# A nanobody interface with a YbaK domain protein

The starting design was a 112-residue nanobody (VHH) seated against a strand, a helix end and the adjoining loops of its target, a YbaK/aminoacyl-tRNA synthetase-associated domain-containing protein from Alcaligenaceae. All structures and binding effects were computed rather than measured.

Target sequence: MEVHDQLRALLDEQGVTYKLLRHAAEGRSEAVAAIRGTAVGQGAKALVCRVKISSNKRANVLAVFPADRQADLDAIAQACGGKKASLASRELARELTGCEIGAIPPFTFNPDLELLVDSTLGQRYEEIVFNAGRLDASILMRADDYLRLVAPRTAPFSSERAAETASEPQAAAARS

Starting design: EVQLVESGGGLVQAGGSLRLSCVASGITVSSSILAWYRQPPGNERDWVATINGDRTEYADSVKGRFTVSRDNAKNTLYLQMNSLEPEDTATYYCYDLFNTIWGQGTLVTVSS

Structure prediction before any mutation:
């Protein structure tokens, strides 16, 4: 079963109200927000990270945060009780999620991939939106319903993104 | 039942203007996420513009030349196309992202 179908089955089974939006295929956060007619910060962006816990132990983490913010890898590592975090390779991310980059929803169906949600997700908008396992399909749902459903570990790992303050492509600068 | 009916297409010279209309029934345009797409001859359907509440968004290729708007009293979506180029030649479709409903399309031909 493809991730898109698994996700919809989960939401339907749990009685969650959501809207399925079909649109032109796009995985980049700002571009897909334009195509959907939603605010960039309404997007729930998902990054697959590897976290070094100890010399012989690592964790795979799906870090979920507002798409108009920047993730801080050091903060992600700290939230996971680890020493260092890095972005997973494209190949590992696809293996862990079953999705192409940009199509990864803020859900995990893999016990080897732990969910970590930024504490700011859902604070600015009642609804969040995200690509739902496909580049041409998005789900719009209440942020409160998402948080209740996934009951995630949360931490403050994102920061505001500005052109002058963004020094890394997907990771936020270290918090000051 | 949701229906979208486009009109206003035709032949226009390069540099000219044209306004397309999309009359909706079964939905309320002011509370819907609606888009314009276009399909150039022999090509795939391309996104043109989206309107959602007060938010409007445009493809880079049409930004500054095209304007999407609506008339809530007439339940109608508009696409104002200015400074038309031959590359704008396409069948233009009105689209409802939630109900996944397409209009029948209206042909715009831009001659050089």

Residues were numbered sequentially along each chain, without an antibody numbering scheme. The binder's CDR3 lay along the target strand from Lys19 to Arg22, which CDR1 also touched. CDR2 covered the helix end and following loop, from target Ala34 to Ala39. In the binder's framework, Tyr37 hydrogen-bonded to the backbone of target Ala24, and Trp47 rested against target Ala34 and Ile35.

Each variant carried one substitution and was compared with the parent sequence, meaning the best design up to that point.

## Side chains at the target's backbone

N52S shortened binder Asn52 in CDR2, which had rested on target Gly37 and hydrogen-bonded to its backbone. The predicted effect was a looser hold on the target. Ser52 still touched Gly37 but lacked the hydrogen bond, and binder Thr50 lost its own contact with that glycine. Serine was probably too short to replace the amide.

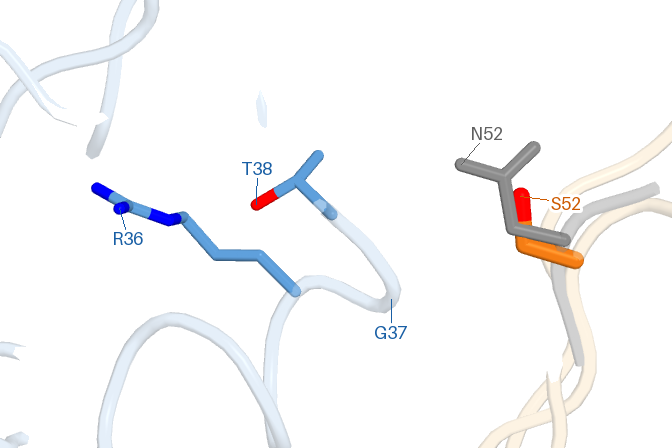
N52S beside target Arg36, Gly37 and Thr38, with the old side chain in gray, the new one in orange and target residues in blue. Each close-up shows one of several predicted models, with close polar atoms joined by dashes; the description keeps to bonds found in a majority of the models.

Y95E replaced binder Tyr95 in CDR3, which had lain against target Arg22 and hydrogen-bonded to its backbone. The computed result was a probable impairment, and a large one. No reliable binding arrangement emerged. Although glutamate can pair with arginine, its charge apparently could not make up for tyrosine's ring and hydroxyl.

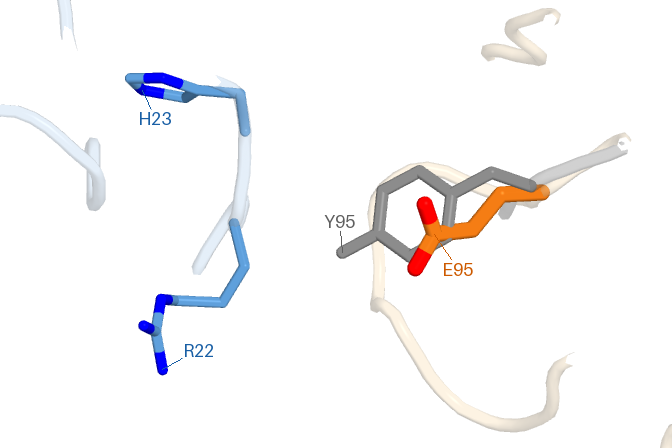
Y95E laid onto the parent's pose, near target Arg22 and His23.

Y95L put an aliphatic side chain in place of the same tyrosine beside target Arg22. For this variant, the predicted affinity declined. Leu95 only grazed Arg22 and offered no side-chain hydrogen bond, suggesting that hydrophobicity alone was insufficient here.

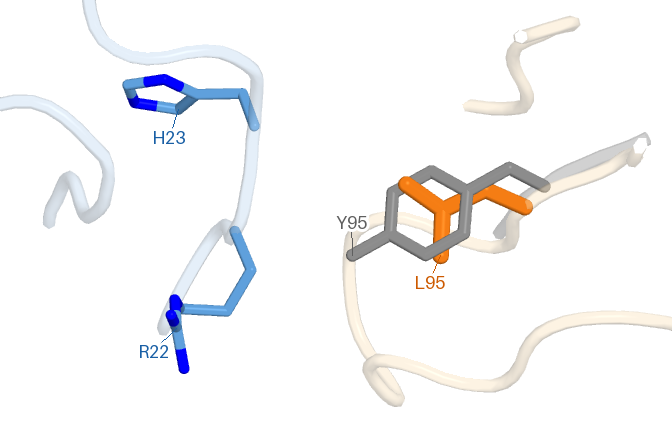
Y95L beside target Arg22 and His23.

## CDR3 along the target strand

L97K introduced a positive charge at binder Leu97, whose backbone had hydrogen-bonded to that of target Arg22. In the model, it seemed to diminish affinity sharply. The variant could not be placed with confidence. Lysine has the same backbone groups as leucine, so the side chain's charge or shape was the likely difficulty.

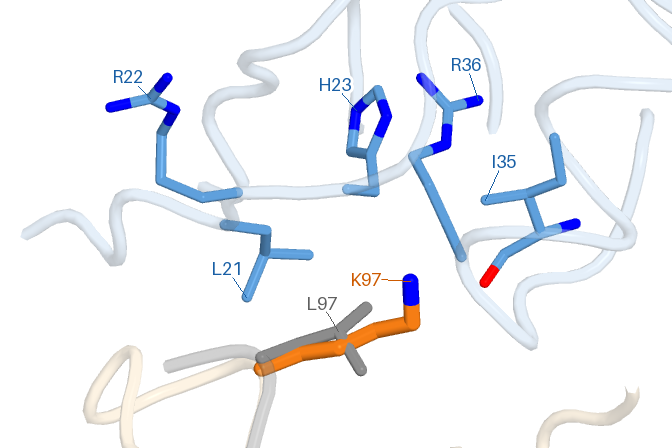
L97K overlaid on the parent's pose, among target Leu21, Arg22, Ile35 and Arg36.

L97D placed a short, negatively charged side chain at the same position opposite target Arg22. It yielded what was predicted to be a much looser binder, again without a dependable pose. With both charges disfavored, the site appeared to prefer a nonpolar residue, perhaps because a charged group would have to shed water there.

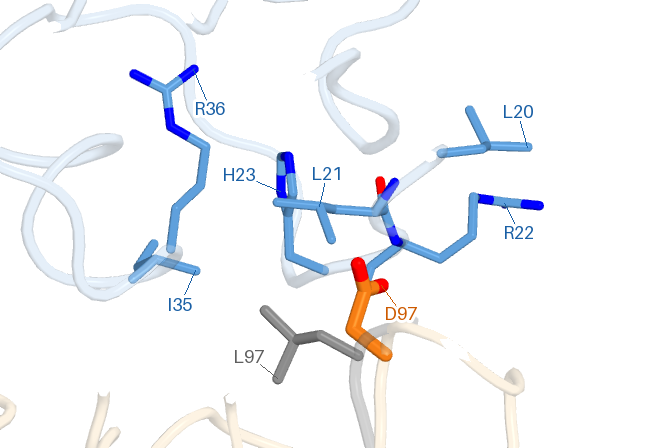
L97D overlaid on the parent's pose, near target Leu20 through His23, Ile35 and Arg36.

L97I exchanged the leucine paired with target Arg22 for its isomer. Modelled target binding was diminished. Ile97 touched target Leu21, but the backbone hydrogen bond disappeared, and binder Thr50 and Arg55 both lost contact with target Gly37. Branching closer to the backbone may have shifted how the whole nanobody sat.

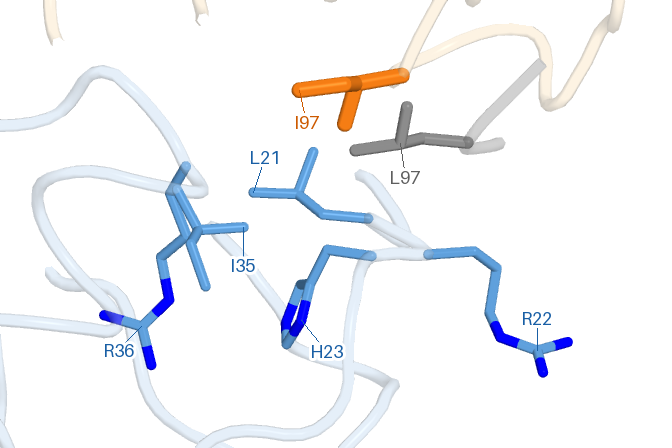
L97I among target Leu21, Arg22, His23, Ile35 and Arg36.

T100L enlarged binder Thr100, which had leaned against target Arg22. The binder's computed hold became far looser, and the model offered no trustworthy complex. Leucine may have crowded the arginine or deprived it of a polar neighbor, but there were no reliable contacts to test either idea.

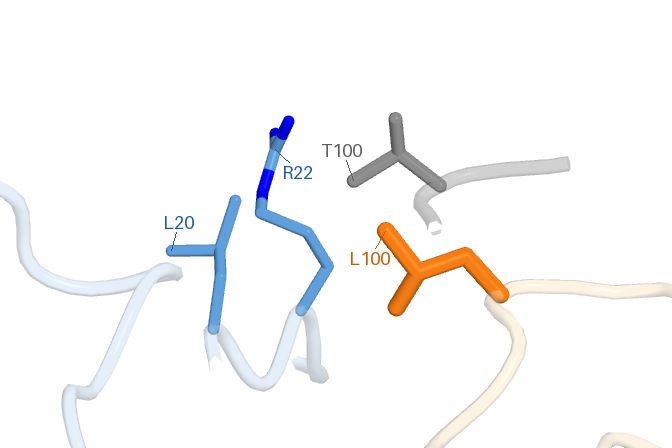
T100L beside target Leu20 and Arg22.

Y95S kept a hydroxyl at binder position 95 while removing the ring that had met target Arg22. The prediction was a probable severe impairment. The binding geometry became uncertain. Serine holds its hydroxyl close to the backbone, so it presumably could reproduce neither tyrosine's reach nor its packing surface.

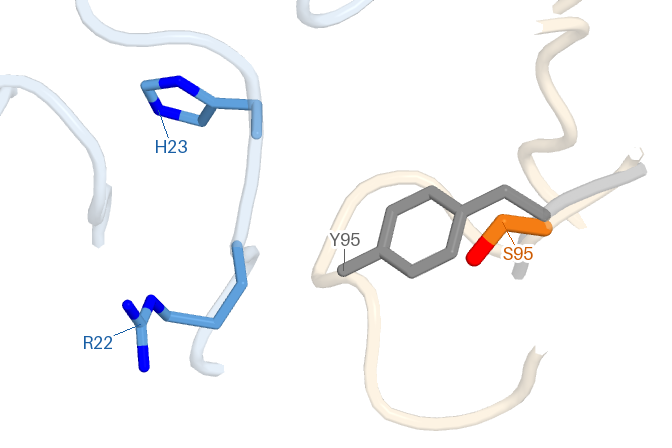
Y95S superimposed on the parent's pose, near target Arg22 and His23.

## CDR2 at the helix end and loop

N52E substituted a longer, acidic residue for the binder asparagine bonded to target Gly37. For this variant, the expected affinity declined steeply, and no convincing pose was found. Backbone carbonyls tend to be exposed where a helix ends, and a carboxylate, unable to donate a hydrogen bond, would probably suit them poorly.

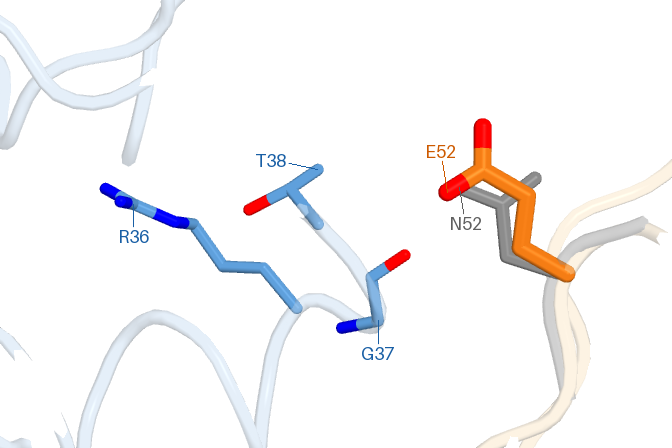
N52E laid onto the parent's pose, beside target Arg36, Gly37 and Thr38.

T50N altered binder Thr50, which had hydrogen-bonded to the backbone of target Ile35 and touched Gly37. The substitution seemed to diminish predicted affinity greatly. The complex was too uncertain for its contacts to be read. Asparagine can also donate hydrogen bonds, but its longer, planar group may not have fitted this close approach.

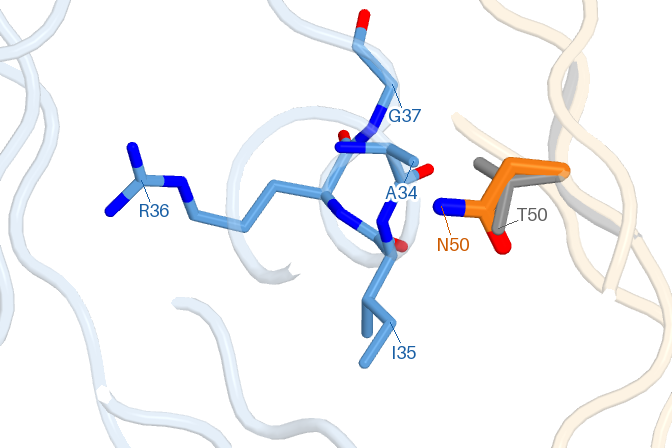
T50N superimposed on the parent's pose, near target Ala34 through Gly37.

T50S removed only a methyl group from that threonine, retaining the hydroxyl that had faced target Ile35. It yielded a far looser binder in the calculation, with no well-defined placement. A hydroxyl alone was apparently not enough, and threonine's methyl may have both filled space and oriented the hydrogen bond.

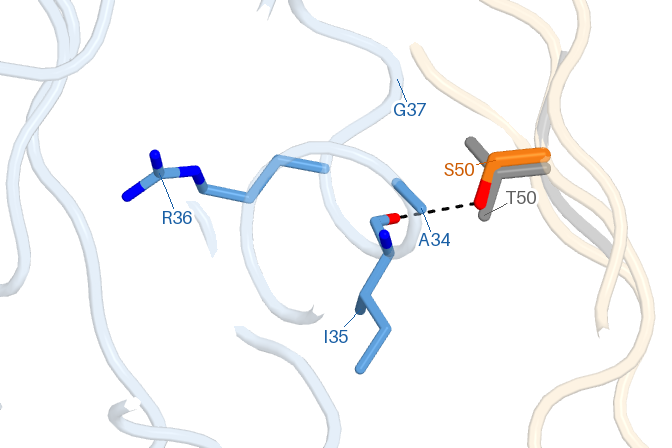
T50S beside target Ala34, Ile35, Arg36 and Gly37.

R55L removed the charge of binder Arg55, which had stretched across target Gly37, Thr38 and Ala39. Predicted target binding was roughly preserved, and the parent sequence remained the starting design. Leu55 still touched Gly37 and Thr38, suggesting that packing here did not require a charge. Binder Leu97 lost its backbone hydrogen bond to target Arg22 while gaining contact with target Arg36, so that bond did not appear indispensable.

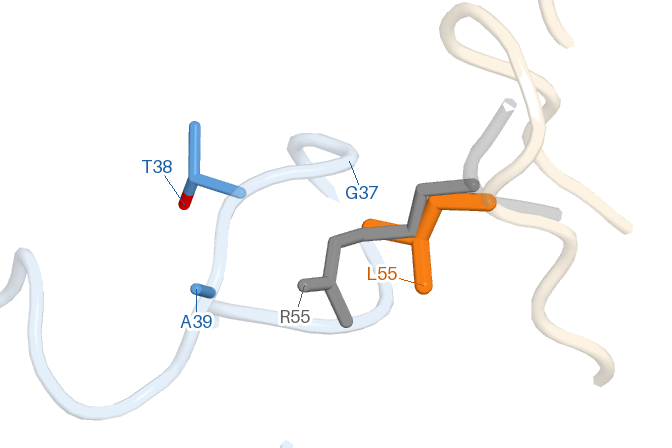
R55L beside target Gly37, Thr38 and Ala39.

## The surface around target Leu21 and Arg22

L97V shortened the binder leucine whose backbone paired with target Arg22 in the parent sequence. The modelled hold on the target was much looser, and no credible pose remained. Valine branches early, like isoleucine, but fills less space. Taken together, the substitutions here suggested a need for leucine's particular length and shape as well as its nonpolar character.

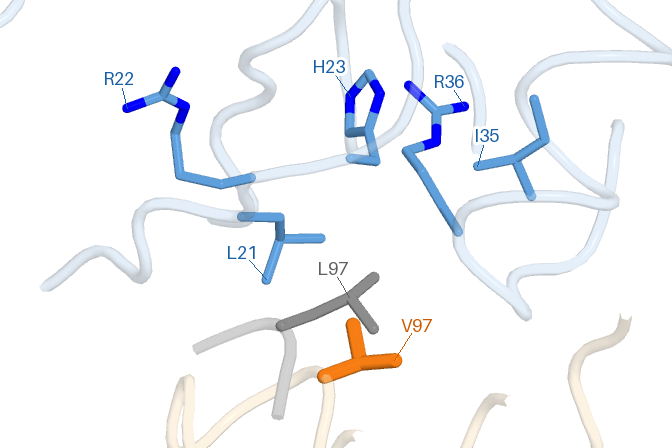
L97V among target Leu21, Arg22, His23, Ile35 and Arg36.

I33W installed a large aromatic side chain at binder Ile33 in CDR1, which had touched only target Leu21. The computed result was a probable improvement, and this variant became the parent sequence. Trp33 kept the Leu21 contact, reached target Lys19 and Leu140, and hydrogen-bonded to the backbone of target Arg36. The indole likely helped by covering more nonpolar surface while offering its NH to a backbone carbonyl.

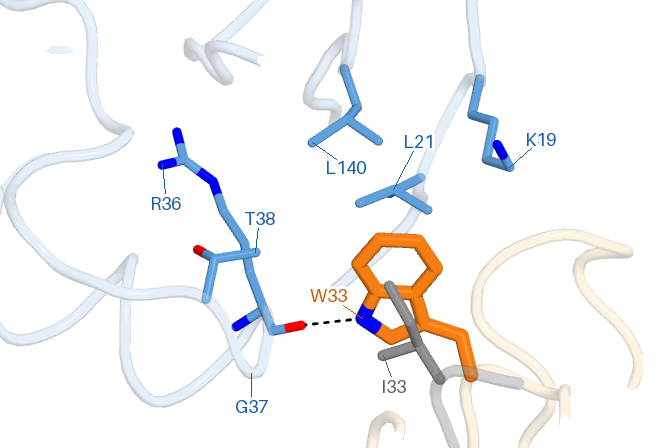
I33W among target Lys19, Leu21, Arg36 and Leu140.

Y95W, made with Trp33 in place, enlarged the ring of the binder tyrosine that packed against and hydrogen-bonded to target Arg22. For this variant, the predicted affinity declined, so Tyr95 stayed. Trp95 retained both interactions, and the contacts therefore did not explain the loss. A less comfortable fit of the bulkier ring was one possibility.

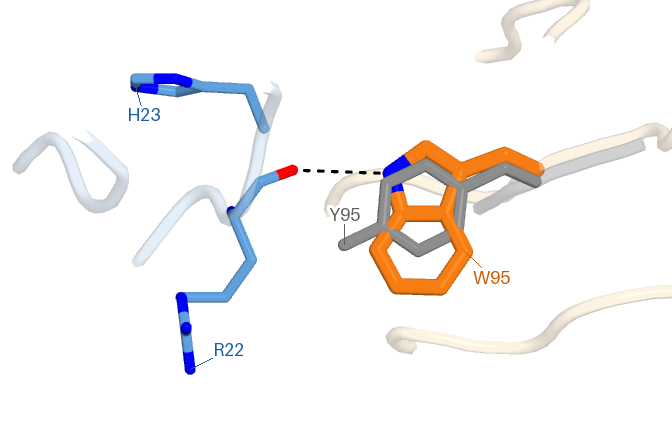
Y95W beside target Arg22 and His23.

F98M put a flexible side chain in place of binder Phe98 in CDR3, which touched target Lys19 and Leu21 in the Trp33 parent. It seemed to enhance modelled affinity and was carried forward. Met98 contacted only Lys19, so the gain could not be traced to any added contact. Methionine may have settled more easily on a surface now shared with Trp33.

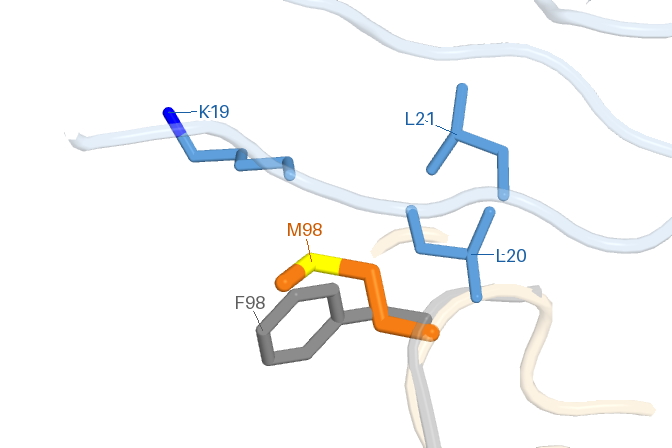
F98M beside target Lys19, Leu20 and Leu21.

## The whole interface

The best design combined I33W and F98M. It had a confidently modelled interface and was predicted to bind far better than the starting design.

Final design: EVQLVESGGGLVQAGGSLRLSCVASGITVSSSWLAWYRQPPGNERDWVATINGDRTEYADSVKGRFTVSRDNAKNTLYLQMNSLEPEDTATYYCYDLMNTIWGQGTLVTVSS

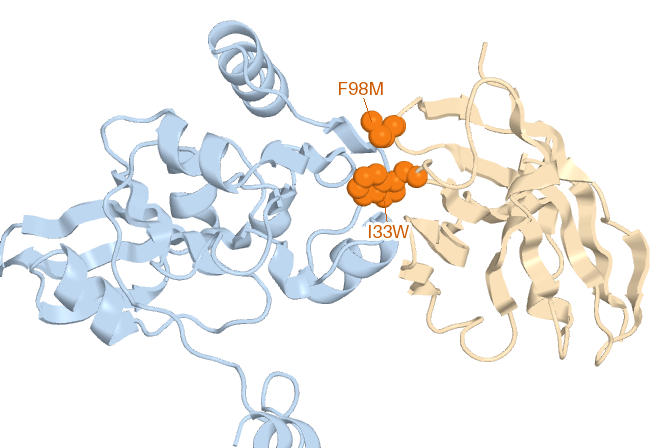
The final complex, with the target in pale blue, the binder in pale orange and the side chains from I33W and F98M as orange spheres.

The predictions favored a binder that hydrogen-bonded to this target's backbone through closely fitting residues. Along the target strand, that meant binder Tyr95, with its ring and distant hydroxyl, a nonpolar Leu97 branched away from the backbone, and a small Thr100. At the helix end, it meant binder Thr50 with both hydroxyl and methyl, and the neutral amide of Asn52. Binder Tyr37, Trp47 and Glu57 also contacted the target but were never varied.

Around target Lys19 and Leu21, the predictions preferred a large aromatic hydrogen-bond donor at binder position 33 and, alongside it, a flexible methionine at 98. Binder position 55 accepted either arginine or leucine. The changes they disfavored in the binder were acidic residues at 52 and 95, either charge or early branching at 97, the bulkier leucine at 100, and even conservative changes of size at 50, 52 and 95.